# Fitting a minibinder to ethanolamine-phosphate cytidylyltransferase

Picture a stretch of the surface of ethanolamine-phosphate cytidylyltransferase where helices and loops expose hydrophobic side chains among charged ones, with an N-terminal strand alongside. Our 70-residue minibinder covered that surface with two helices and a short C-terminal strand.

Here is the target: MATTQTIIEFAEGRAPRPTDKIVYVCGAFDLFHIGHLSFLEEAAKLGDYLIVGILNDQIINEYKGSNHPIMSLHERVLSVLAYKPVNEVVIGAPYCVSDDIIDRFNISVVCQGSRVPHHDKSGNDPFEAPKRRGIYCEVDSGSDMTTEKIIERIIEHR

And here is the starting binder: MTLEERILRAAERIERLLDLLEPAQYEFADSEEDFERYRRFVRRLRKKARELIALLRSGGDWRPVFRERR

Backbone model:
């Protein structure tokens, strides 16, 4: 993915300061739900500035199939930016967290939820670089909520 | 479709989606506190979506809302 467009100010944002401990998380964030809120809240505690990478539609569809994602890229971006602990969003983030991303955004911590997917389609660890650098961390959101459960509930109550 | 048009369409669709999403989350909230956190988020998202729609439709300068870096 060549685009690293970010959005800092959704009415209230700020740019990172040189002293900020920058936390990076990445995911689909489709049908933004309580599990996402809990995950982002725990991730935000690890630093001073939270950057959320949002995967583009094609990447999500390759891994989840069917009609995923339900929300378009920009719908998912706007949803995440409305959550106050989020400082910045990377639109169309790559699946793998590369050395380039870590250096470009001056990332101090790369964080993943304990319930995330395993590996990319080639079998490589998408978190190899943060792990090698000693900045990889897992957090437990404390929530079993998933996008799939929300879809099932909506279908049942149609 | 321009970036502005994609953003406007996204903001408009979010309001409609929230009518479906909020009830679906009641069953899975682990506590009243989790549910209240989600409701505050929903109110904030609706408010920001409406402000963005108004800005875009009025022809106001929306670019300060979105800042790019590389």
């Amino acid at each position: 993915m060549a685009t690293t467009q970010t959005i800092i100010e959704f009415a209230e944002g700020r740019a990172p300061r040189p002293t900020d401990k920058i936390v990076y998380v990445c995911g689909a964030f489709d049908l933004f739900h309580i599990g996402h809120l809990s995950f982002l809240e725990e991730a935000a505690k690890l630093g001073d500035y939270l950057i959320v990478g949002i995967l583009n539609d094609q990447i999500i569809n390759e891994y989840k199939g069917s009609n995923h994602p339900i929300m378009s890229l920009h719908e998912r971006v706007l949803s995440v930016l409305a959550y106050k602990p989020v400082n910045e969003v990377v639109i169309g983030a790559p699946y793998c967290v590369s050395d380039d991303i870590i250096d470009r955004f001056n990332i101090s911590v790369v964080c993943q939820g304990s319930r995330v997917p395993h590996h990319d389609k080639s079998g490589n660890d998408p978190f190899e670089a943060p792990k090698r650098r000693g900045i990889y961390c897992e957090v437990d959101s404390g929530s079993d909520m998933t996008t799939e459960k929300i879809i099932e509930r909506i279908i049942e109550h149609r | 479709m321009t970036l502005e048009e994609r953003i406007l369409r996204a903001a408009e669709r979010i309001e409609r989606l929230l009518d479906l999403l909020e009830p679906a989350q009641y069953e899975f909230a682990d506590s009243e506190e989790d549910f209240e956190r989600y409701r505050r988020f929903v109110r904030r998202l609706r408010k920001k979506a409406r402000e963005l729609i108004a800005l875009l439709r009025s022809g106001g300068d929306w670019r300060p809302v979105f800042r790019e870096r590389r």

Every structure and every effect on binding you'll meet was computed, not measured. Each variant was built on, and compared with, the best design so far, which I'll call the template. Mutations always refer to the binder.

## 1. R37T/F41M

The predicted effect of R37T/F41M on affinity was severely detrimental. Binder R37 had formed a hydrogen bond to target S38 and a salt bridge with E41, while binder F41 had nestled among target F32, L37, S79, A82 and Y83. The variant could not be placed reliably. Plausibly threonine lacked the reach and charge, and methionine the broad ring.

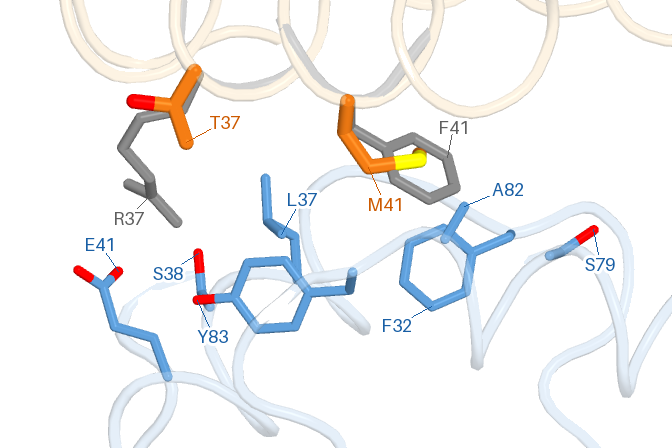
R37T/F41M, with old side chains gray, new ones orange, and target residues including F32, S38, E41 and Y83 blue. Each close-up shows one of several predicted models, with close polar atoms joined by dashes; some don't hold up in repeat predictions, and the text doesn't count them.

## 2. I14A/R67Y

I14A/R67Y yielded a binder predicted to grip far less firmly than the template. Binder I14 had rested against target E75 and L78, and binder R67 had paired with target E9. No trustworthy arrangement emerged, so I can only infer that lost bulk, lost charge or both were responsible.

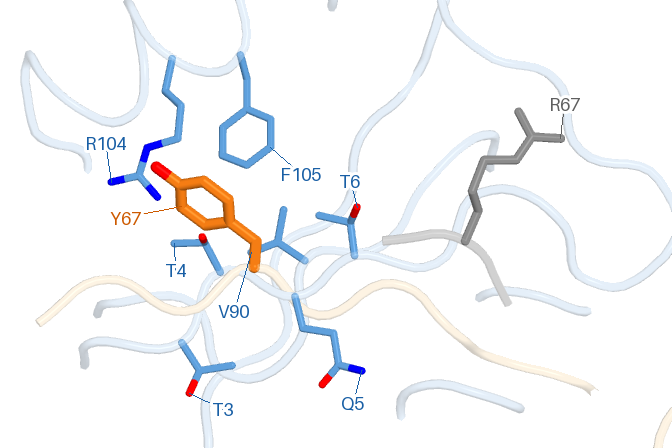
R67Y, overlaid on the earlier design's pose, near target T4, Q5, T6 and F105.

## 3. F41Y/F66I

Here's the takeaway for F41Y/F66I: predicted binding improved. Binder Y41 kept most of the old ring's neighbors and added a hydrogen bond to the backbone of target S79, a natural use for a hydroxyl. Binder position 66 exchanged target I7 and L78 for I8 and F10. Elsewhere, binder E27 traded its salt bridge with target R153 for a hydrogen bond to H157. Either mutation may have helped, and both entered the template.

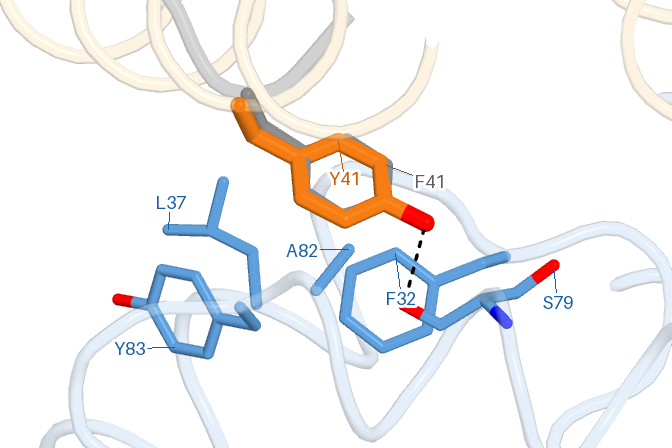
F41Y among target F32, L37, S79, A82 and Y83.

## 4. A10V/L45V

What A10V/L45V produced was much weaker predicted binding. Binder A10 had sat against target H74 and E75, and binder L45 against target S79 and A82. The variant found no convincing placement. Valine may have crowded the first site or underfilled the second, and it also suits helices less well than either original residue.

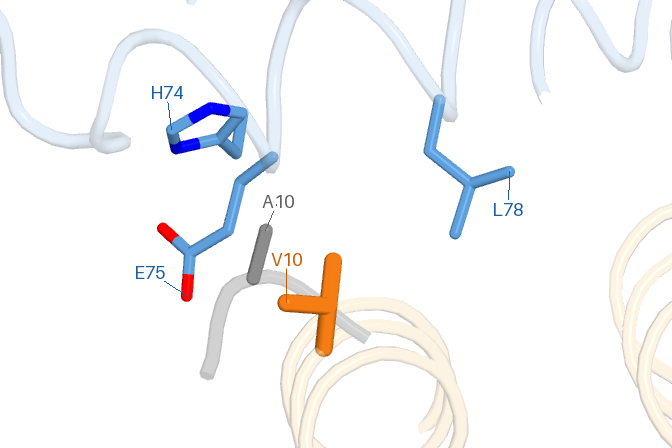
A10V beside target H74, E75 and L78.

## 5. R6H/R67I

No effect on affinity was expected from R6H/R67I. Binder H6 touched target H74, as arginine had. Binder I67 leaned on target I8, giving up a salt bridge to E9 and hydrogen bonds to the target's backbone. Meanwhile, binder E27 regained its salt bridge with target R153, perhaps offsetting those losses. The template stayed.

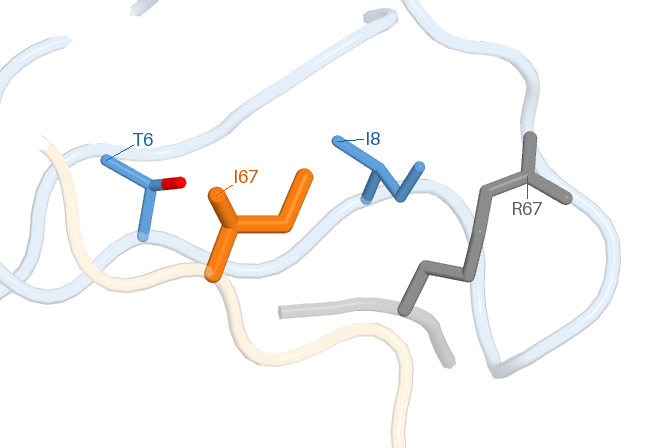
R67I near target T6 and I8, with the old binder overlaid on the new pose.

## 6. A24T/F28L

A24T/F28L gave a binder with a firmer modelled grip. Binder A24 had only grazed the target, whereas threonine pressed against target I150 and R153. Binder L28 kept target M145 and R153 and added I150, and the salt bridge from binder E27 to target R153 returned. The pair seemingly fitted this largely nonpolar patch more snugly, and both were carried forward.

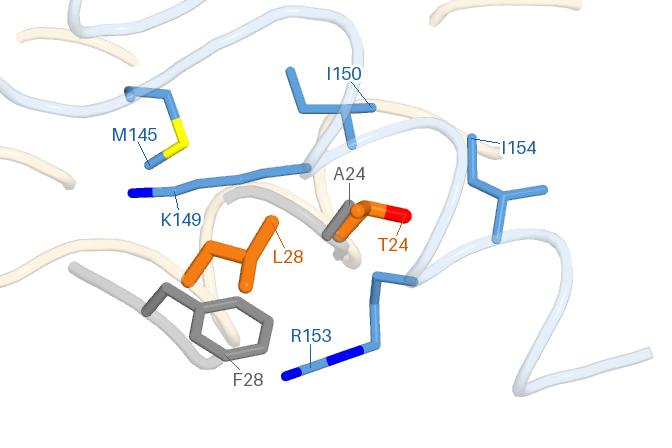
A24T/F28L facing target M145, I150, R153 and I154.

## 7. A10V/R13M

The takeaway for A10V/R13M was that computed binding deteriorated. Binder V10 still met target H74 and E75. Binder M13 also touched target E75 but, being neutral, lost the salt bridge, a likely cost. Notice that valine at position 10 was compatible with a defined complex here, hinting that L45V contributed to the earlier collapse.

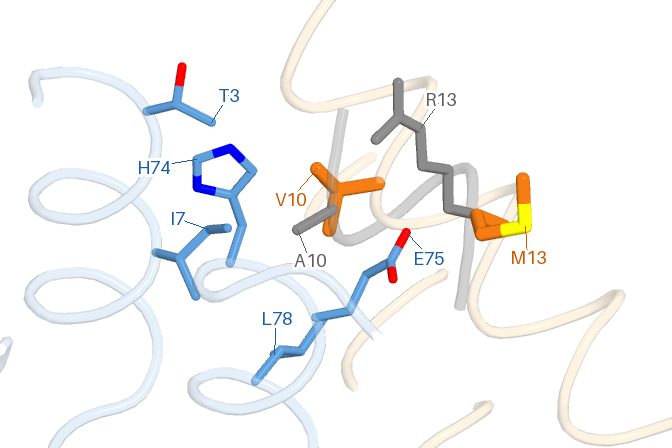
A10V/R13M beside target H74, E75 and L78.

## 8. E27D/K48R

What E27D/K48R produced was essentially unaltered predicted binding. The shorter binder D27 let go of target H157 but still paired with R153. Binder R48, like lysine, lay against target F10 and paired with E12. Keeping both charges probably preserved what mattered, and neither mutation was adopted.

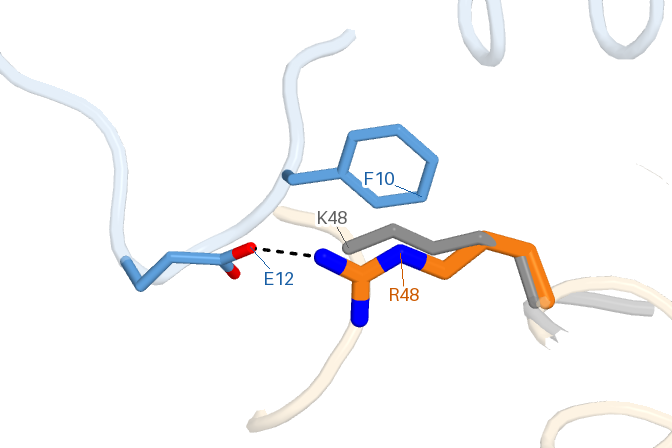
K48R with target F10 and E12.

## 9. R13A/L28A

The expected effect of R13A/L28A on affinity was detrimental. Binder A13 stayed against target E75 without the salt bridge. Binder A28 lost target I150 and merely brushed M145 and R153. With a charge pair and hydrophobic packing removed together, we can't apportion the blame.

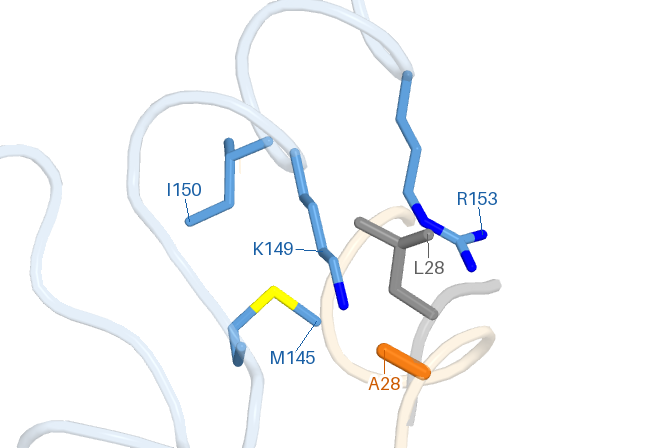
L28A opposite target M145, K149, I150 and R153.

## 10. V65F/I66L

V65F/I66L yielded a binder expected to hold on about as firmly as the template. Binder position 65 swapped a backbone hydrogen bond with target A11 for packing against F10. Binder position 66 left target I8 and scarcely reached F10. Gains and losses may have cancelled, and the template was retained.

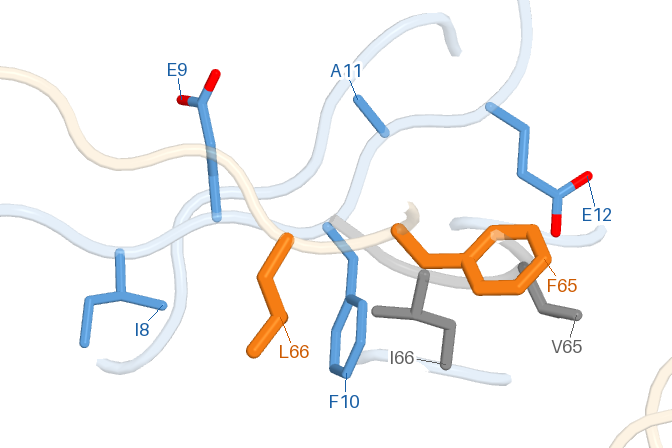
V65F/I66L along target I8 to E12, with the old binder overlaid on the new pose.

## 11. Y38L/Y41I

Here's the message from Y38L/Y41I: predicted binding deteriorated sharply. Binder Y38 had covered target H33 and I34, while binder Y41 had filled the site around target F32 and Y83 and hydrogen-bonded to S79. There was no dependable complex to inspect, but smaller, branched side chains presumably couldn't replace those rings.

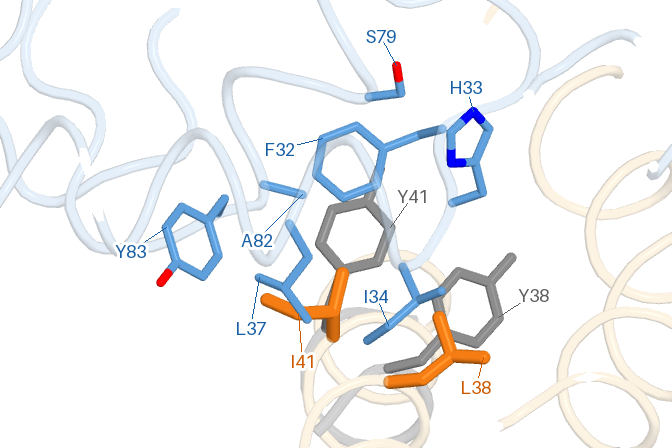
Y38L/Y41I with target F32, H33, I34, S79 and Y83.

## 12. E32P/K48L

What E32P/K48L delivered was tighter modelled binding. Binder position 32 made no consistent target contact before or after. Binder L48 kept target F10 and gained A82, although binder positions 44 and 48 both lost salt bridges to target E12. Leucine may have suited this nonpolar spot better, or proline may have stiffened the start of the second helix. Both joined the template.

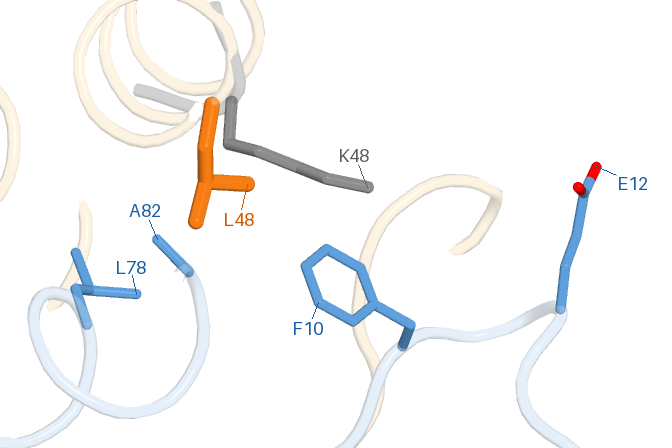
K48L among target F10, E12, L78 and A82.

## 13. L21M/V65R

The computed effect of L21M/V65R on affinity was strongly detrimental. Binder M21 still met target L31. Binder R65 lost the backbone bond to target A11 and made new ones to F10, V86 and V89. But the binder shifted, and its Q25 parted from target I34. Accommodating the long arginine may have disturbed the wider fit, so new contacts alone can mislead us.

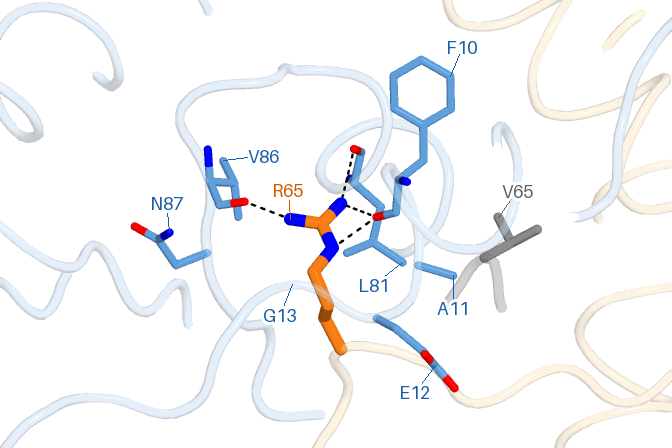
V65R near target F10, L81 and V86, with the old binder overlaid on the new pose.

## 14. L52A/R67F

L52A/R67F left the binder with a looser predicted grip. Binder position 52 lost target L78 and touched F10 instead. Binder F67 met target T6 and I8 rather than E9 and A11, and binder R69 lost its backbone pairing with target I7. Disturbed strand pairing, reduced hydrophobic bulk or both could explain the decline.

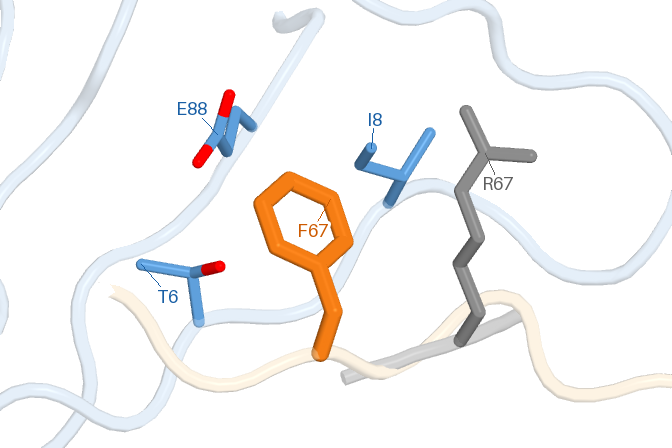
R67F near target T6, I8 and E88, with the old binder overlaid on the new pose.

## 15. D34M/I66G

The takeaway for D34M/I66G: modelled binding fell steeply. Binder M34 touched target I34, as aspartate had, but binder G66 abandoned target F10 and L81. The binder moved, losing backbone hydrogen bonds to target E9 and A11. Glycine plausibly removed a hydrophobic anchor and made the strand too flexible.

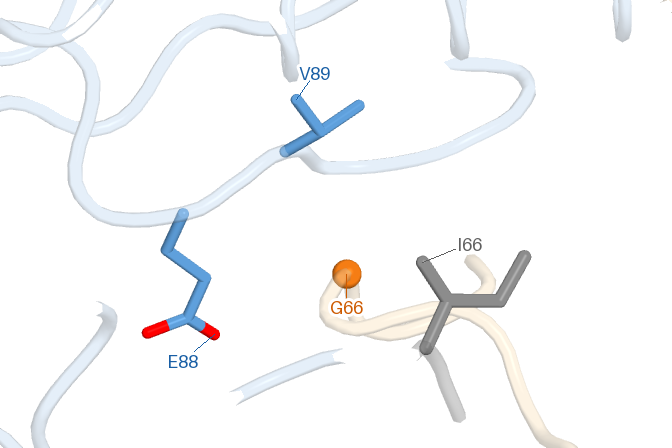
I66G near target E88 and V89, with the old binder overlaid on the new pose.

## 16. A10N/L20I

What A10N/L20I produced was far weaker computed binding. Binder I20 preserved the contact with target I154, while binder N10 kept target E75 but lost H74. The binder settled differently, shedding contacts with target F10, A11 and L78. I suspect the larger, polar asparagine fitted poorly where alanine had tucked in, though it wasn't tested alone.

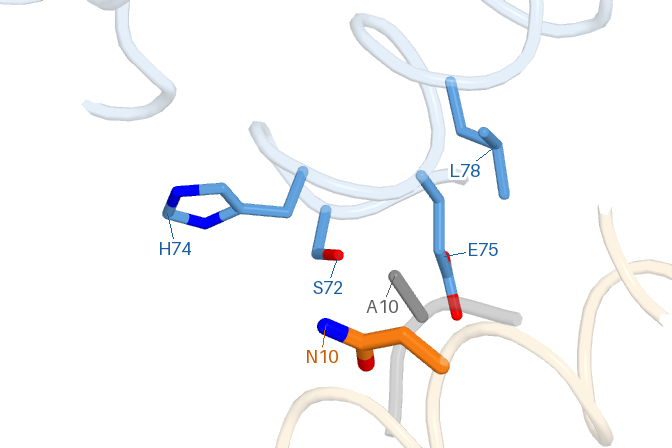
A10N beside target S72, H74, E75 and L78.

## 17. Q25A/R69S

The predicted effect of Q25A/R69S on affinity was detrimental. Binder Q25 had touched target H33 and hydrogen-bonded to the backbone of I34, and alanine did neither. Binder S69 kept its backbone pairing with target I7 but lost salt bridges to E9 and E88. Either loss of long, polar reach could have mattered.

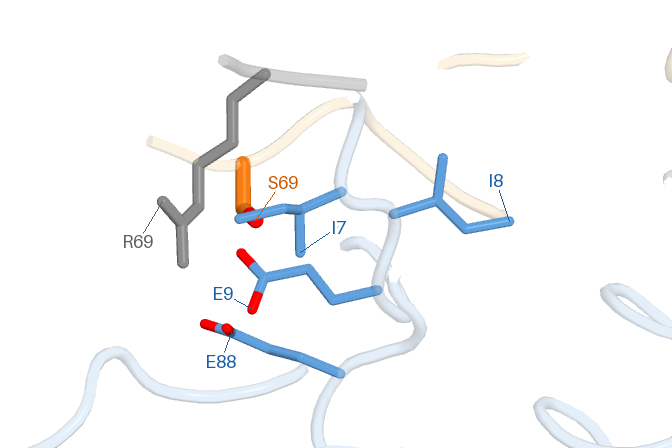
R69S with target I7, I8, E9 and E88.

## What this target wants

The best design was variant 12, carrying A24T/F28L/E32P/F41Y/K48L/F66I, and it was predicted to bind far better than the start.

Here is its sequence: MTLEERILRAAERIERLLDLLEPTQYELADSPEDFERYRRYVRRLRKLARELIALLRSGGDWRPVIRERR

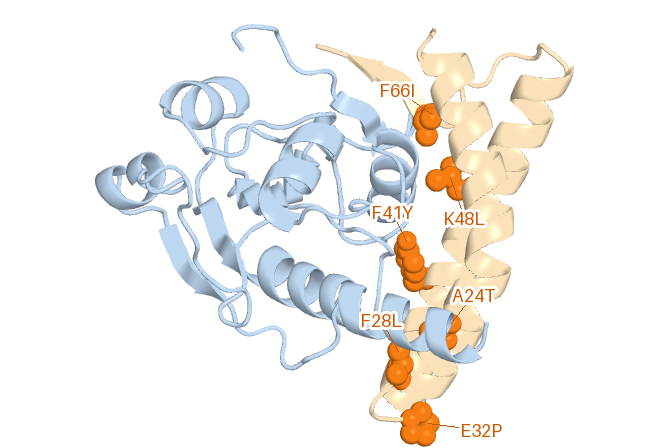
The final complex, with the target pale blue, the binder pale orange and side chains that differ from the start as orange spheres.

Because mutations came in pairs, take these preferences as inferences. On the binder's first helix, the predictions favored a small alanine at 10, arginine at 13 facing target E75, and hydrophobic bulk at 14. Further along, they favored threonine at 24 with leucine at 28 against target I150, and glutamine at 25 reaching the backbone of target I34.

On the second helix, they favored arginine at 37 for target E41 and aromatic rings at 38 and 41, with tyrosine at 41 bonding to target S79. Leucines at 45, 48 and 52 covered the patch around target F10, L78 and A82.

For the binder's strand, they favored backbone pairing with the target's N-terminal strand, a hydrophobic side chain at 66, and arginines at 67 and 69 near the target's glutamates, although isoleucine at 67 was tolerated in one pair.

So the predictions would have you avoid enlarging binder position 10, stripping the rings from 38 and 41, or neutralizing 13 and 37. Be equally wary of arginine at 65 or glycine at 66, each of which accompanied a shifted binder and much weaker predicted binding.